Engineer: One lysine on the target, translation initiation factor 1 from unclassified Klosneuvirinae, meets two helices of our 92-residue minibinder at once.

The target is: MTSQNIDQCEIHIKIKKRTGNTYLTYVENLDKIELSKGENVNEFLKKITKFFKKSFMCGAFIEENEKGSKIIVMNGDHRQKLKELLIDKKIVQENQIKIHGF

The starting binder is: MKEAERYLERAADLSAEMYSAAKAGDRERLKSLLIDTNATVVRFRRAVEEERERAERNGESEEYMDEVGFFEFLASRYEGILEKFEKYYRNN

Structure prediction before any mutation:
């Protein structure tokens, strides 16, 4: 049985204090969602980053970690509103999202 | 794009049910859900394609065309989920 083929990826939404009272929101694992064969996940990440910029009227960009995983970084603390947006737009399900504090 | 939104909502619900059925080992339920999901995803893709054609004919704004592109991505997403469950069903 290959039950691990049916598992859902976990989407992690974290914040990091930048300076003073400012924060950055980090969105991890969106590059690991299921897409139809042949789709370019990098193009998806570009589209969703543009959508985040518009939706939150904030700066946003894609970083790459040392393992090649893509992370979306956003100015401000958008954790709860971002979770609501991802669910509302049917990008992921609520049980896939993990919000991390502070 | 209201028709596409209705199919999207249905596809998301069916996806959640497919995960539940697979986790429970309920093969008959999963088979029924796969049939419904396949039909829904095909209709979703069709509705999005029709909307792109309409929007192009009408010269809609670039902002609107970005939204259509986002729905095309969502079609790819649910097609991918369907493909995953079809493979799972064949192998179990």
């Amino acid at each position: 049985m290959t039950s691990q083929n049916i598992d859902q990826c976990e989407i992690h939404i974290k914040i990091k204090k930048r300076t003073g009272n400012t924060y950055l929101t980090y969105v991890e694992n969106l590059d690991k969602i299921e897409l139809s064969k042949g789709e370019n996940v990098n193009e998806f990440l570009k589209k969703i980053t543009k959508f985040f910029k518009k939706s939150f009227m904030c700066g946003a960009f894609i970083e790459e970690n040392e393992k090649g995983s893509k992370i979306i970084v956003m100015n401000g603390d958008h954790r709860q509103k971002l979770k609501e947006l991802l669910i509302d737009k049917k990008i992921v399900q609520e049980n896939q999202i993990k919000i991390h504090g502070f | 794009m209201k028709e596409a939104e209705r199919y999207l909502e249905r596809a998301a619900d069916l996806s959640a049910e497919m995960y539940s059925a697979a986790k429970a080992g309920d093969r008959e339920r999963l088979k029924s859900l796969l049939i419904d999901t396949n039909a829904t995803v095909v209709r979703f893709r069709r509705a999005v394609e029709e909307e792109r054609e309409r929007a192009e004919r009408n010269g809609e704004s670039e902002e609107y065309m970005d939204e259509v592109g986002f729905f095309e991505f969502l079609a790819s997403r649910y097609e991918g989920i369907l493909e995953k469950f079809e493979k799972y069903y064949r192998n179990n």

Analyst: That is target Lys90, touched by binder helices 1 and 3. All structures and binding changes here are computed, and none is confirmed by measurement. Each design is compared with its parent, the best binder so far.

Engineer: Before I order Ala12Gln + Ala22Val + Arg77Asn + Asn92Thr, does it hurt binding?

Analyst: Yes, predicted binding suffers badly. In helix 3, the shorter Asn77 loses arginine's salt bridge to target Glu34 and hydrogen bond to the Ile91 backbone. In helix 1, Gln12 leaves target Lys90 for Gln93, and Val22 meets Ile6. No single edit can be blamed.

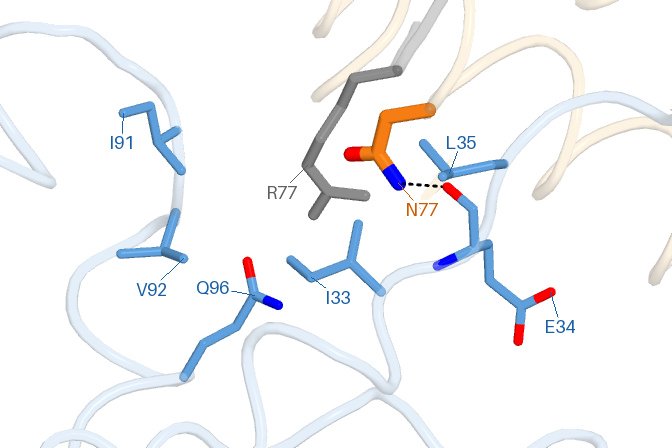
Arg77Asn near target Ile33, Glu34 and Ile91, with the old side chain gray, the new one orange and target residues blue. Each close-up shows one of several predicted models, with close polar atoms joined by dashes; the text goes by what most predictions agree on, which may be fewer bonds.

Engineer: Is Ser76Asp worse at binding than the parent?

Analyst: Yes, it is predicted to be worse. This helix 3 position keeps its backbone hydrogen bond with target Ser36 but brings a negative charge beside Glu39, which probably repels it.

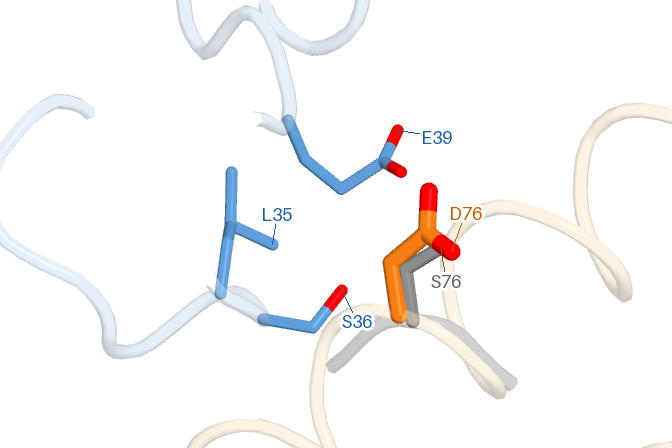
Ser76Asp beside target Leu35, Ser36 and Glu39.

Engineer: Does Gly69Asp improve affinity?

Analyst: No, computed affinity is steady, so the parent stays. Gly69 in helix 3 has no lasting contact, and aspartate only grazes target Lys47.

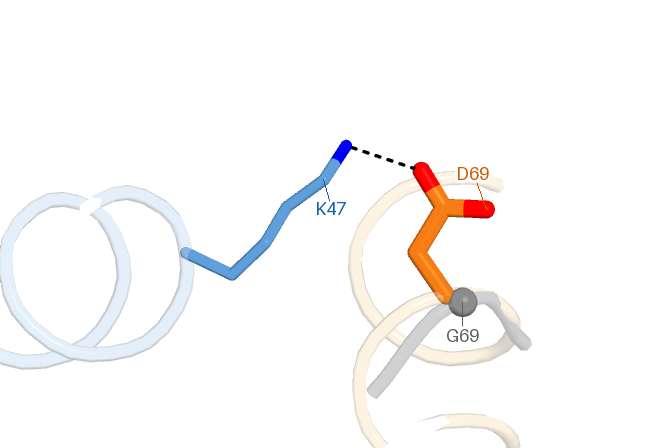
Gly69Asp beside target Lys47.

Engineer: Predict the consequence of Phe70Trp + Ser76Leu + Asn92Val for target engagement.

Analyst: Weaker engagement is expected. Trp70 in helix 3 adds target Ile48 to its Phe51 and Ile91 contacts, but binder Asp66 loses its salt bridge to Lys50. Leu76 sets a nonpolar group against target Glu39, while position 92 stays out of contact.

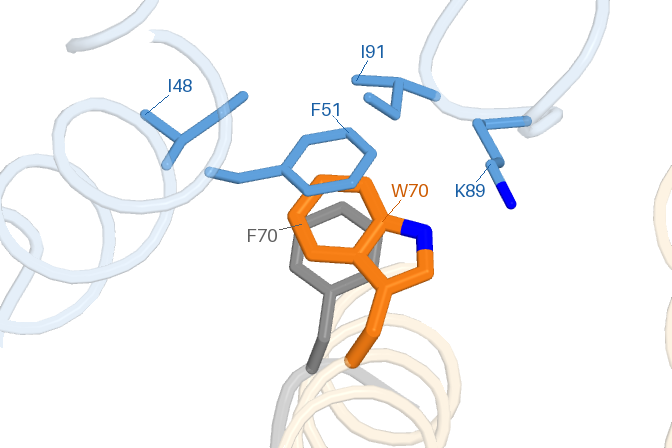
Phe70Trp among target Ile48, Phe51 and Ile91.

Engineer: Would swapping the parent for Leu8Ala + Ala12Ile + Gly80Asn improve our hit?

Analyst: No, it is a large predicted setback. The parent's Leu8 and Ala12 rest against target Lys90, but this design cannot be placed reliably, so its contacts offer no explanation.

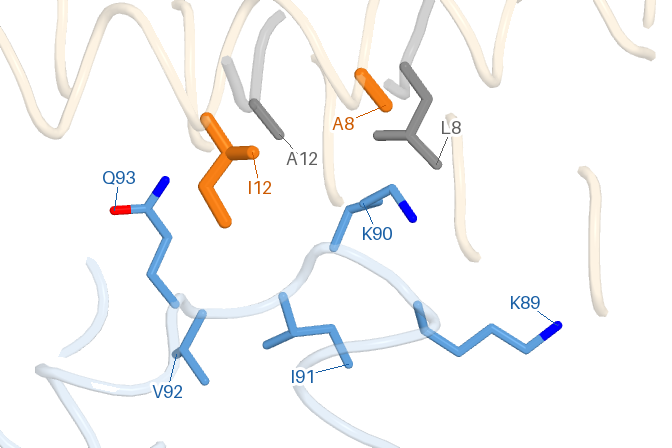
Ala12Ile and Leu8Ala near target Lys89, Lys90 and Gln93.

Engineer: Does Lys23Arg + Glu63Asp + Arg77Ile + Glu83Arg give the target a stronger partner?

Analyst: Yes, a stronger one is predicted, and it becomes the parent. Ile77 trades polar bonds for packing on target Phe44 while keeping Ile33. Arg83, further along helix 3, takes over the salt bridge to target Glu34. Arg23 in helix 1 gains a hydrogen bond to target Gln8, and Asp63 turns packing on Lys54 into a salt bridge. Dividing nonpolar and charged roles between positions 77 and 83 may help, but the credit is shared.

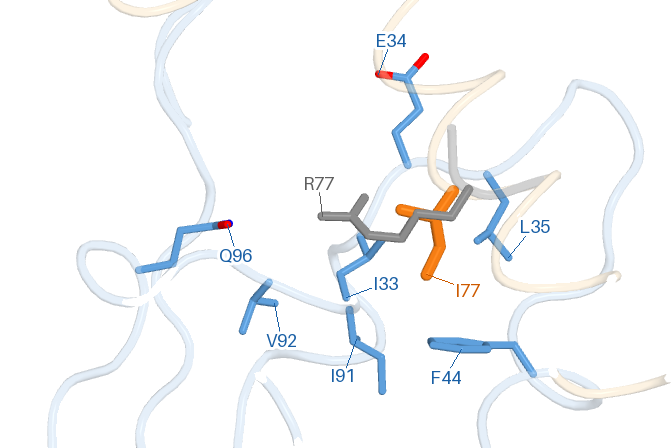
Arg77Ile among target Ile33, Glu34 and Phe44.

Engineer: Does Leu8Phe + Phe73Met + Ser76Glu + Arg83Tyr hurt binding?

Analyst: Yes, modelled binding falls sharply. Glu76 gives up the hydrogen bonds to target Ser36 and sits near negative Glu39, although it pairs with Lys47. Tyr83 cannot keep the salt bridge to target Glu34. Both losses plausibly contribute.

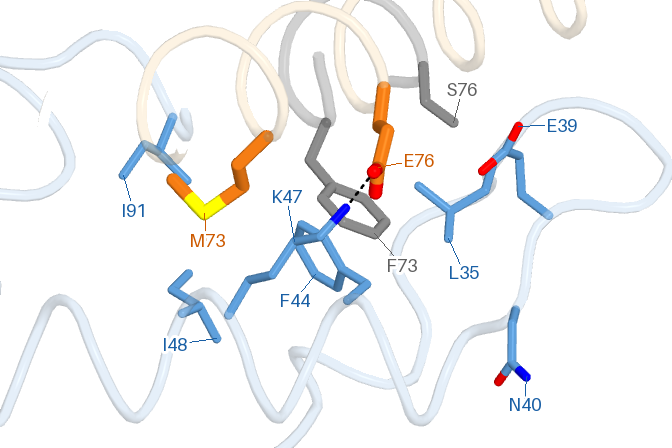
Ser76Glu and Phe73Met near target Glu39, Phe44 and Lys47.

Engineer: Is Ser15Ala + Leu74Ile + Ser76Asp + Arg83Glu worse than the parent?

Analyst: Yes, far worse in the prediction. Asp76 again crowds target Glu39 with like charge, and Glu83 loses the bonds to target Glu34 and Leu35. Contacts at binder positions 15 and 74 hardly change, making the new acids likelier causes.

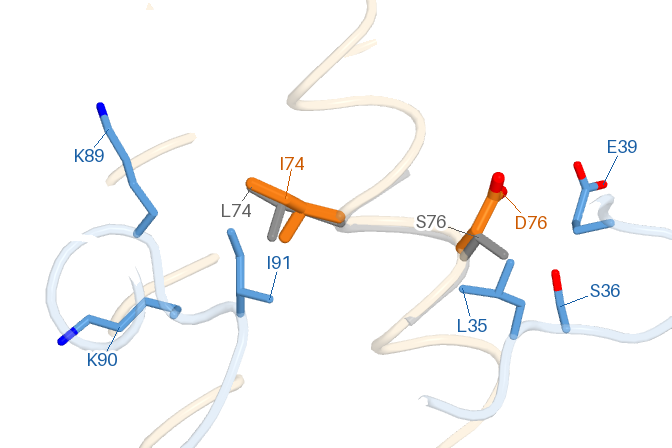
Ser76Asp and Leu74Ile near target Ser36, Glu39 and Ile91.

Engineer: Does Gly69Asp improve affinity in this parent?

Analyst: No, predicted affinity holds level, and the edit is left out. Glycine brushes target Lys47, and aspartate finds no stable partner.

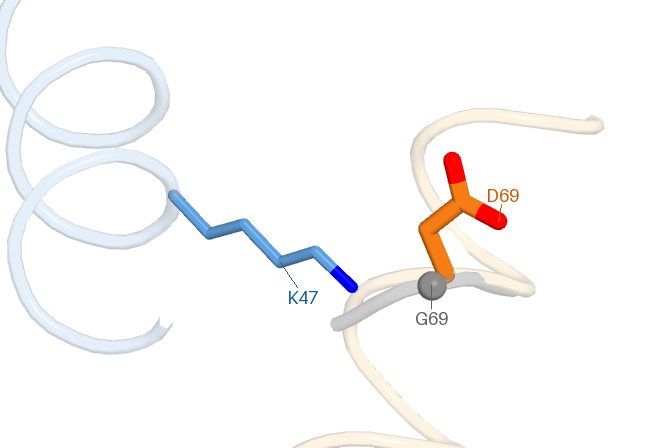
Gly69Asp with target Lys47.

Engineer: What does Tyr19Lys + Tyr78Asp + Glu79Ser + Lys87Leu do to engagement?

Analyst: It is expected to weaken greatly. Lys19 in helix 1 pairs with target Asp7 but forfeits the ring's packing on Ile6 and Gln8. In helix 3, Asp78 loses a hydrogen bond to the target's Lys90 backbone, and Ser79 loses one to Ser36. New charge pairs apparently cannot compensate.

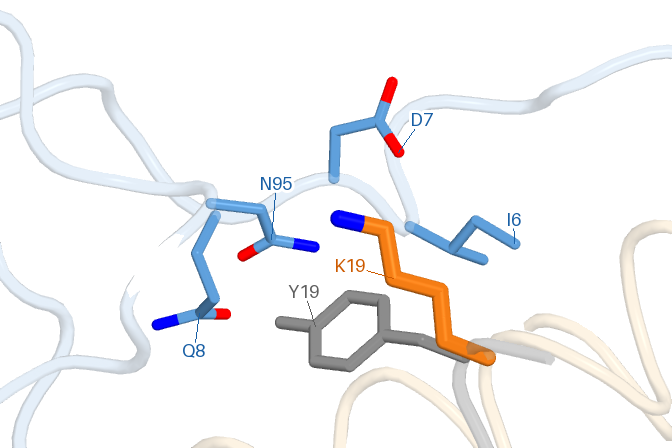
Tyr19Lys near target Ile6, Asp7 and Gln8.

Engineer: Would Phe70Trp alone improve our hit?

Analyst: No, it is a predicted setback. The larger ring gains target Phe44 and Ile48 but leaves Phe51, suggesting that phenylalanine fits this nonpolar patch better.

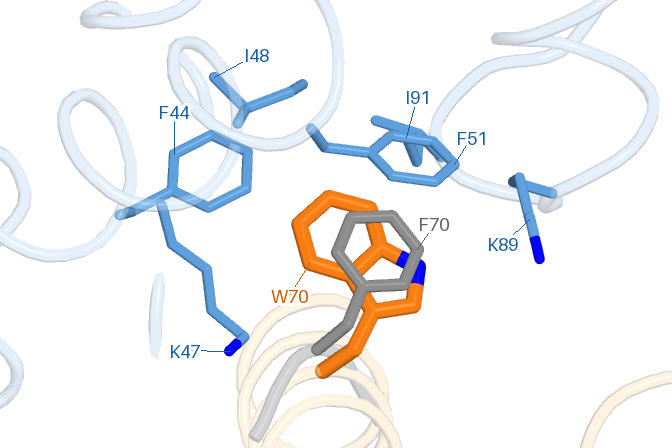
Phe70Trp among target Phe44, Ile48, Phe51 and Ile91.

Engineer: Does Phe85Asn make a stronger partner?

Analyst: Yes, it is modelled as stronger and is carried forward. Phe85, late in helix 3, lies against target Ile6, which asparagine scarcely reaches. Binder Tyr88 picks up target Asn5, but the contacts do not clearly explain the gain.

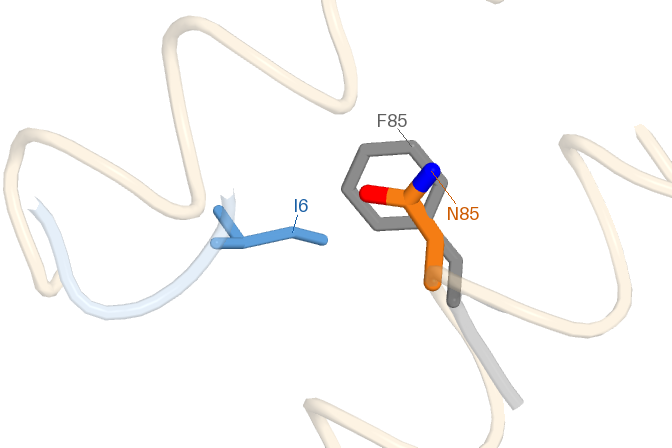
Phe85Asn beside target Ile6.

Engineer: Before I order Leu8Trp + Ala12Gly + Asp66Ala, does it hurt binding?

Analyst: Yes, predicted binding suffers greatly. Trp8 moves from target Lys90 to Lys89, Gly12 hardly reaches Lys90, and Ala66 loses the salt bridge to target Lys50. Glycine may also loosen helix 1.

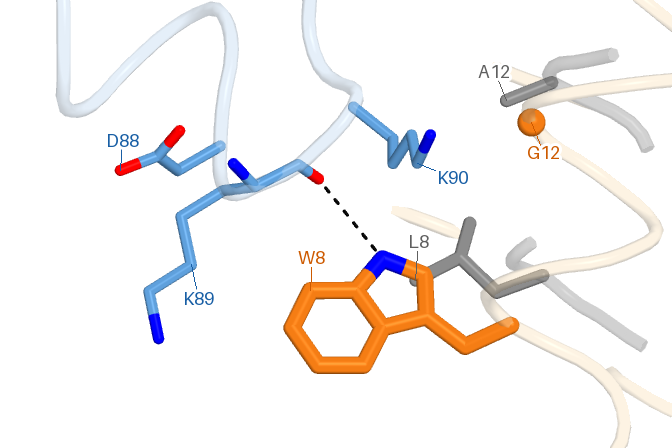
Leu8Trp and Ala12Gly near target Asp88, Lys89 and Lys90.

Engineer: Is Ala12Trp + Gly80Lys + Asn85Val worse at binding?

Analyst: No, the predictions are comparable, and the parent stays. Trp12 spreads from target Lys90 onto Ile87 and Gln93, Lys80 leans on target Glu34 and Leu35, and Val85 meets Ile6. Binder Phe70 loses target Phe51, possibly offsetting these additions.

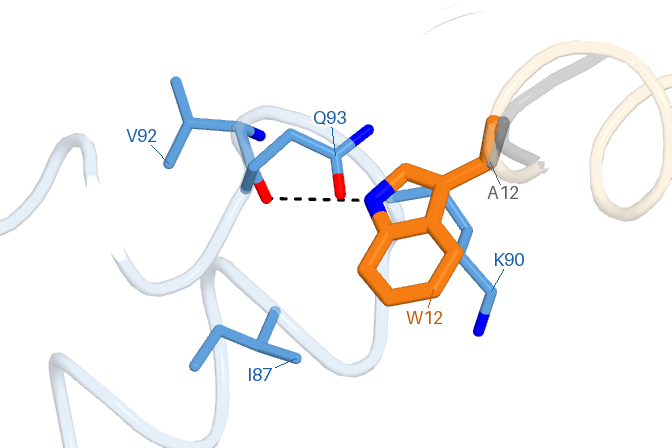
Ala12Trp among target Ile87, Lys90, Val92 and Gln93.

Engineer: Does Ala12Asn + Arg23Lys + Gly80Asn improve affinity?

Analyst: No, computed affinity drops. Asn80 gains a hydrogen bond to target Glu34, but Lys23 loses the one to Gln8. Binder Tyr19 and Phe70 also release target Ile6 and Phe51 respectively, so the losses may outweigh the gains.

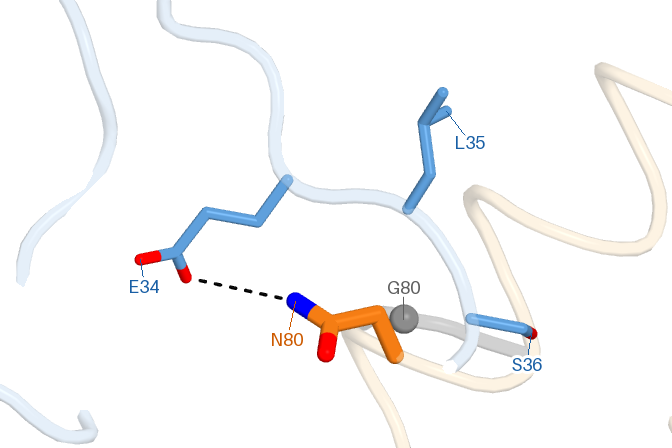
Gly80Asn beside target Glu34, Leu35 and Ser36.

Engineer: Predict the consequence of Ala12Trp + Phe73Ala + Tyr88Arg.

Analyst: Stronger engagement is expected, making this the parent. Where alanine meets only target Lys90, Trp12 also covers Ile87, Val92 and Gln93. Ala73 in helix 3 still touches target Phe44 and Lys47, and Arg88 adds a hydrogen bond to the target's Asp7 backbone. Trp12 also appears in a neutral design, so it cannot take sole credit.

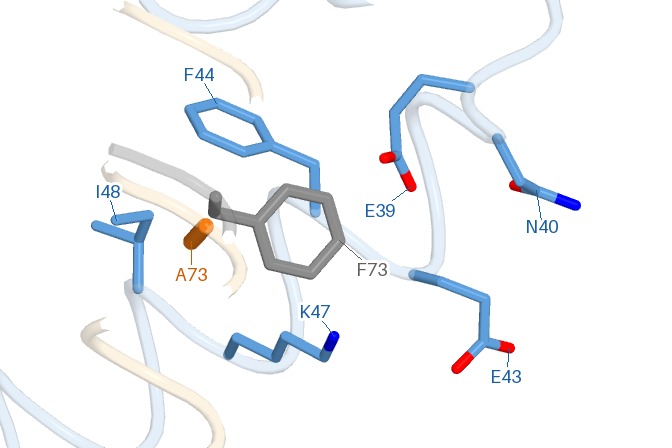
Phe73Ala near target Glu43, Phe44 and Lys47.

Engineer: Would switching to Glu79Pro improve our hit?

Analyst: No, the predicted setback is large. The hydrogen bond to target Ser36 disappears, the binder shifts, and its Leu8 and Glu9 leave target Lys90. Proline lacks a backbone amide hydrogen and probably distorts helix 3.

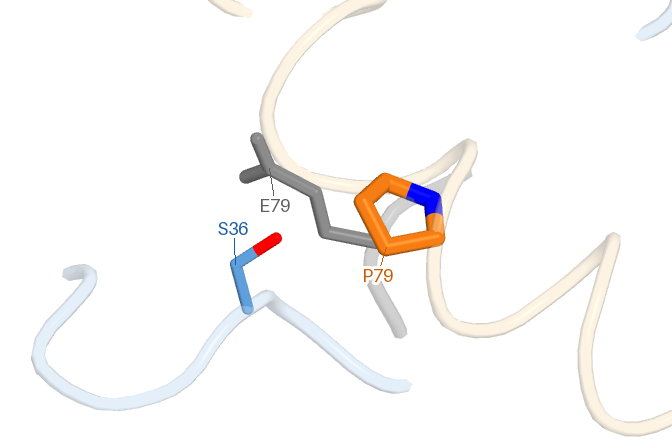
Glu79Pro beside target Ser36.

Engineer: Does Trp12Ser + Ser76Ala + Arg83Glu + Arg88Tyr give a stronger partner?

Analyst: No, an equivalent one is predicted, so the parent stays. Ser12 touches only target Lys90, and Glu83 loses the Glu34 salt bridge, but Ala76 preserves the backbone pairing with target Ser36. A new bridge from binder Arg45 to target Glu39 may compensate.

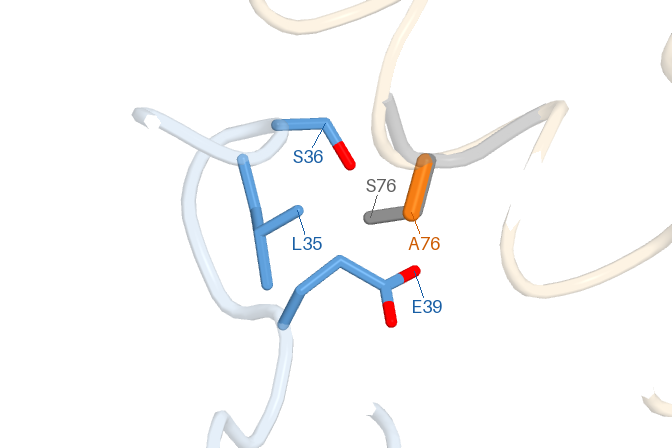
Ser76Ala beside target Leu35, Ser36 and Glu39.

Engineer: Does Trp12Ser + Arg23Lys + Ile77Leu + Arg83Glu hurt binding?

Analyst: Yes, modelled binding suffers severely. Leu77 exchanges target Phe44 for Ile91, Lys23 loses hydrogen bonds to target Ser3 and Gln4, and binder Ser76 loses its backbone pairing with Ser36. Since Trp12Ser and Arg83Glu also occur in the preceding neutral design, suspicion falls on the other two edits, though neither is isolated.

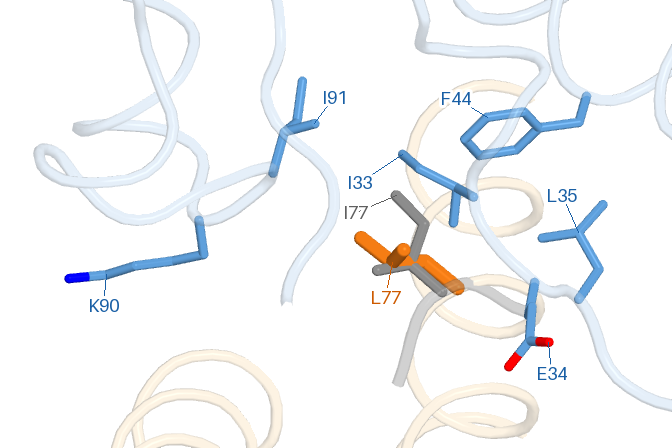
Ile77Leu among target Ile33, Phe44 and Ile91.

Engineer: Which design is best overall?

Analyst: It carries Ala12Trp + Lys23Arg + Glu63Asp + Phe73Ala + Arg77Ile + Glu83Arg + Phe85Asn + Tyr88Arg. It is predicted to bind far better than the start, with a confidently modelled interface.

Its sequence is: MKEAERYLERAWDLSAEMYSAARAGDRERLKSLLIDTNATVVRFRRAVEEERERAERNGESEDYMDEVGFFEALASIYEGILRKNEKRYRNN

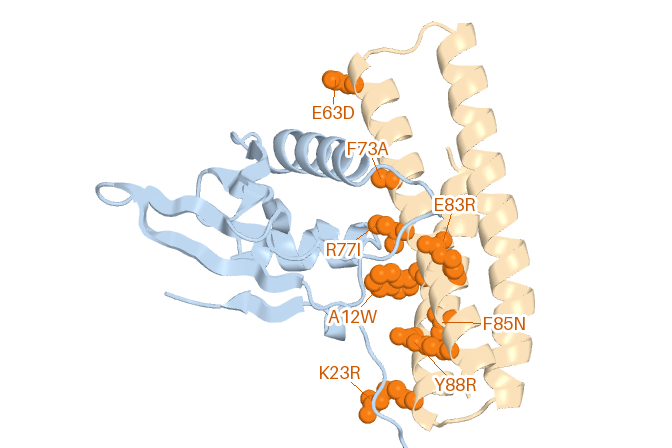
The final complex, with the target pale blue, the binder pale orange and side chains that differ from the start as orange spheres.

Engineer: What does this target want from a binder?

Analyst: The predictions favor a nonpolar center on helix 3, with Phe70, Leu74 and Ile77 against target Ile33, Phe44, Phe51 and Ile91. Alanine suffices at 73. Around that center, binder Asp63 and Asp66 pair with target Lys54 and Lys50, and binder Ser76 and Glu79 hold target Ser36. In helix 1, Leu8 covers target Lys90, while Tyr19 and Arg23 hold the target's N-terminal stretch. Binder Trp12, Arg83 and Arg88 add contacts but are replaceable in one combination, and asparagine beats phenylalanine at 85.

Single edits argue against aspartate at 76, tryptophan at 70 and proline at 79. Combined edits suggest, less firmly, avoiding lysine at 23 and anything that breaks the backbone hydrogen bond between binder position 76 and target Ser36.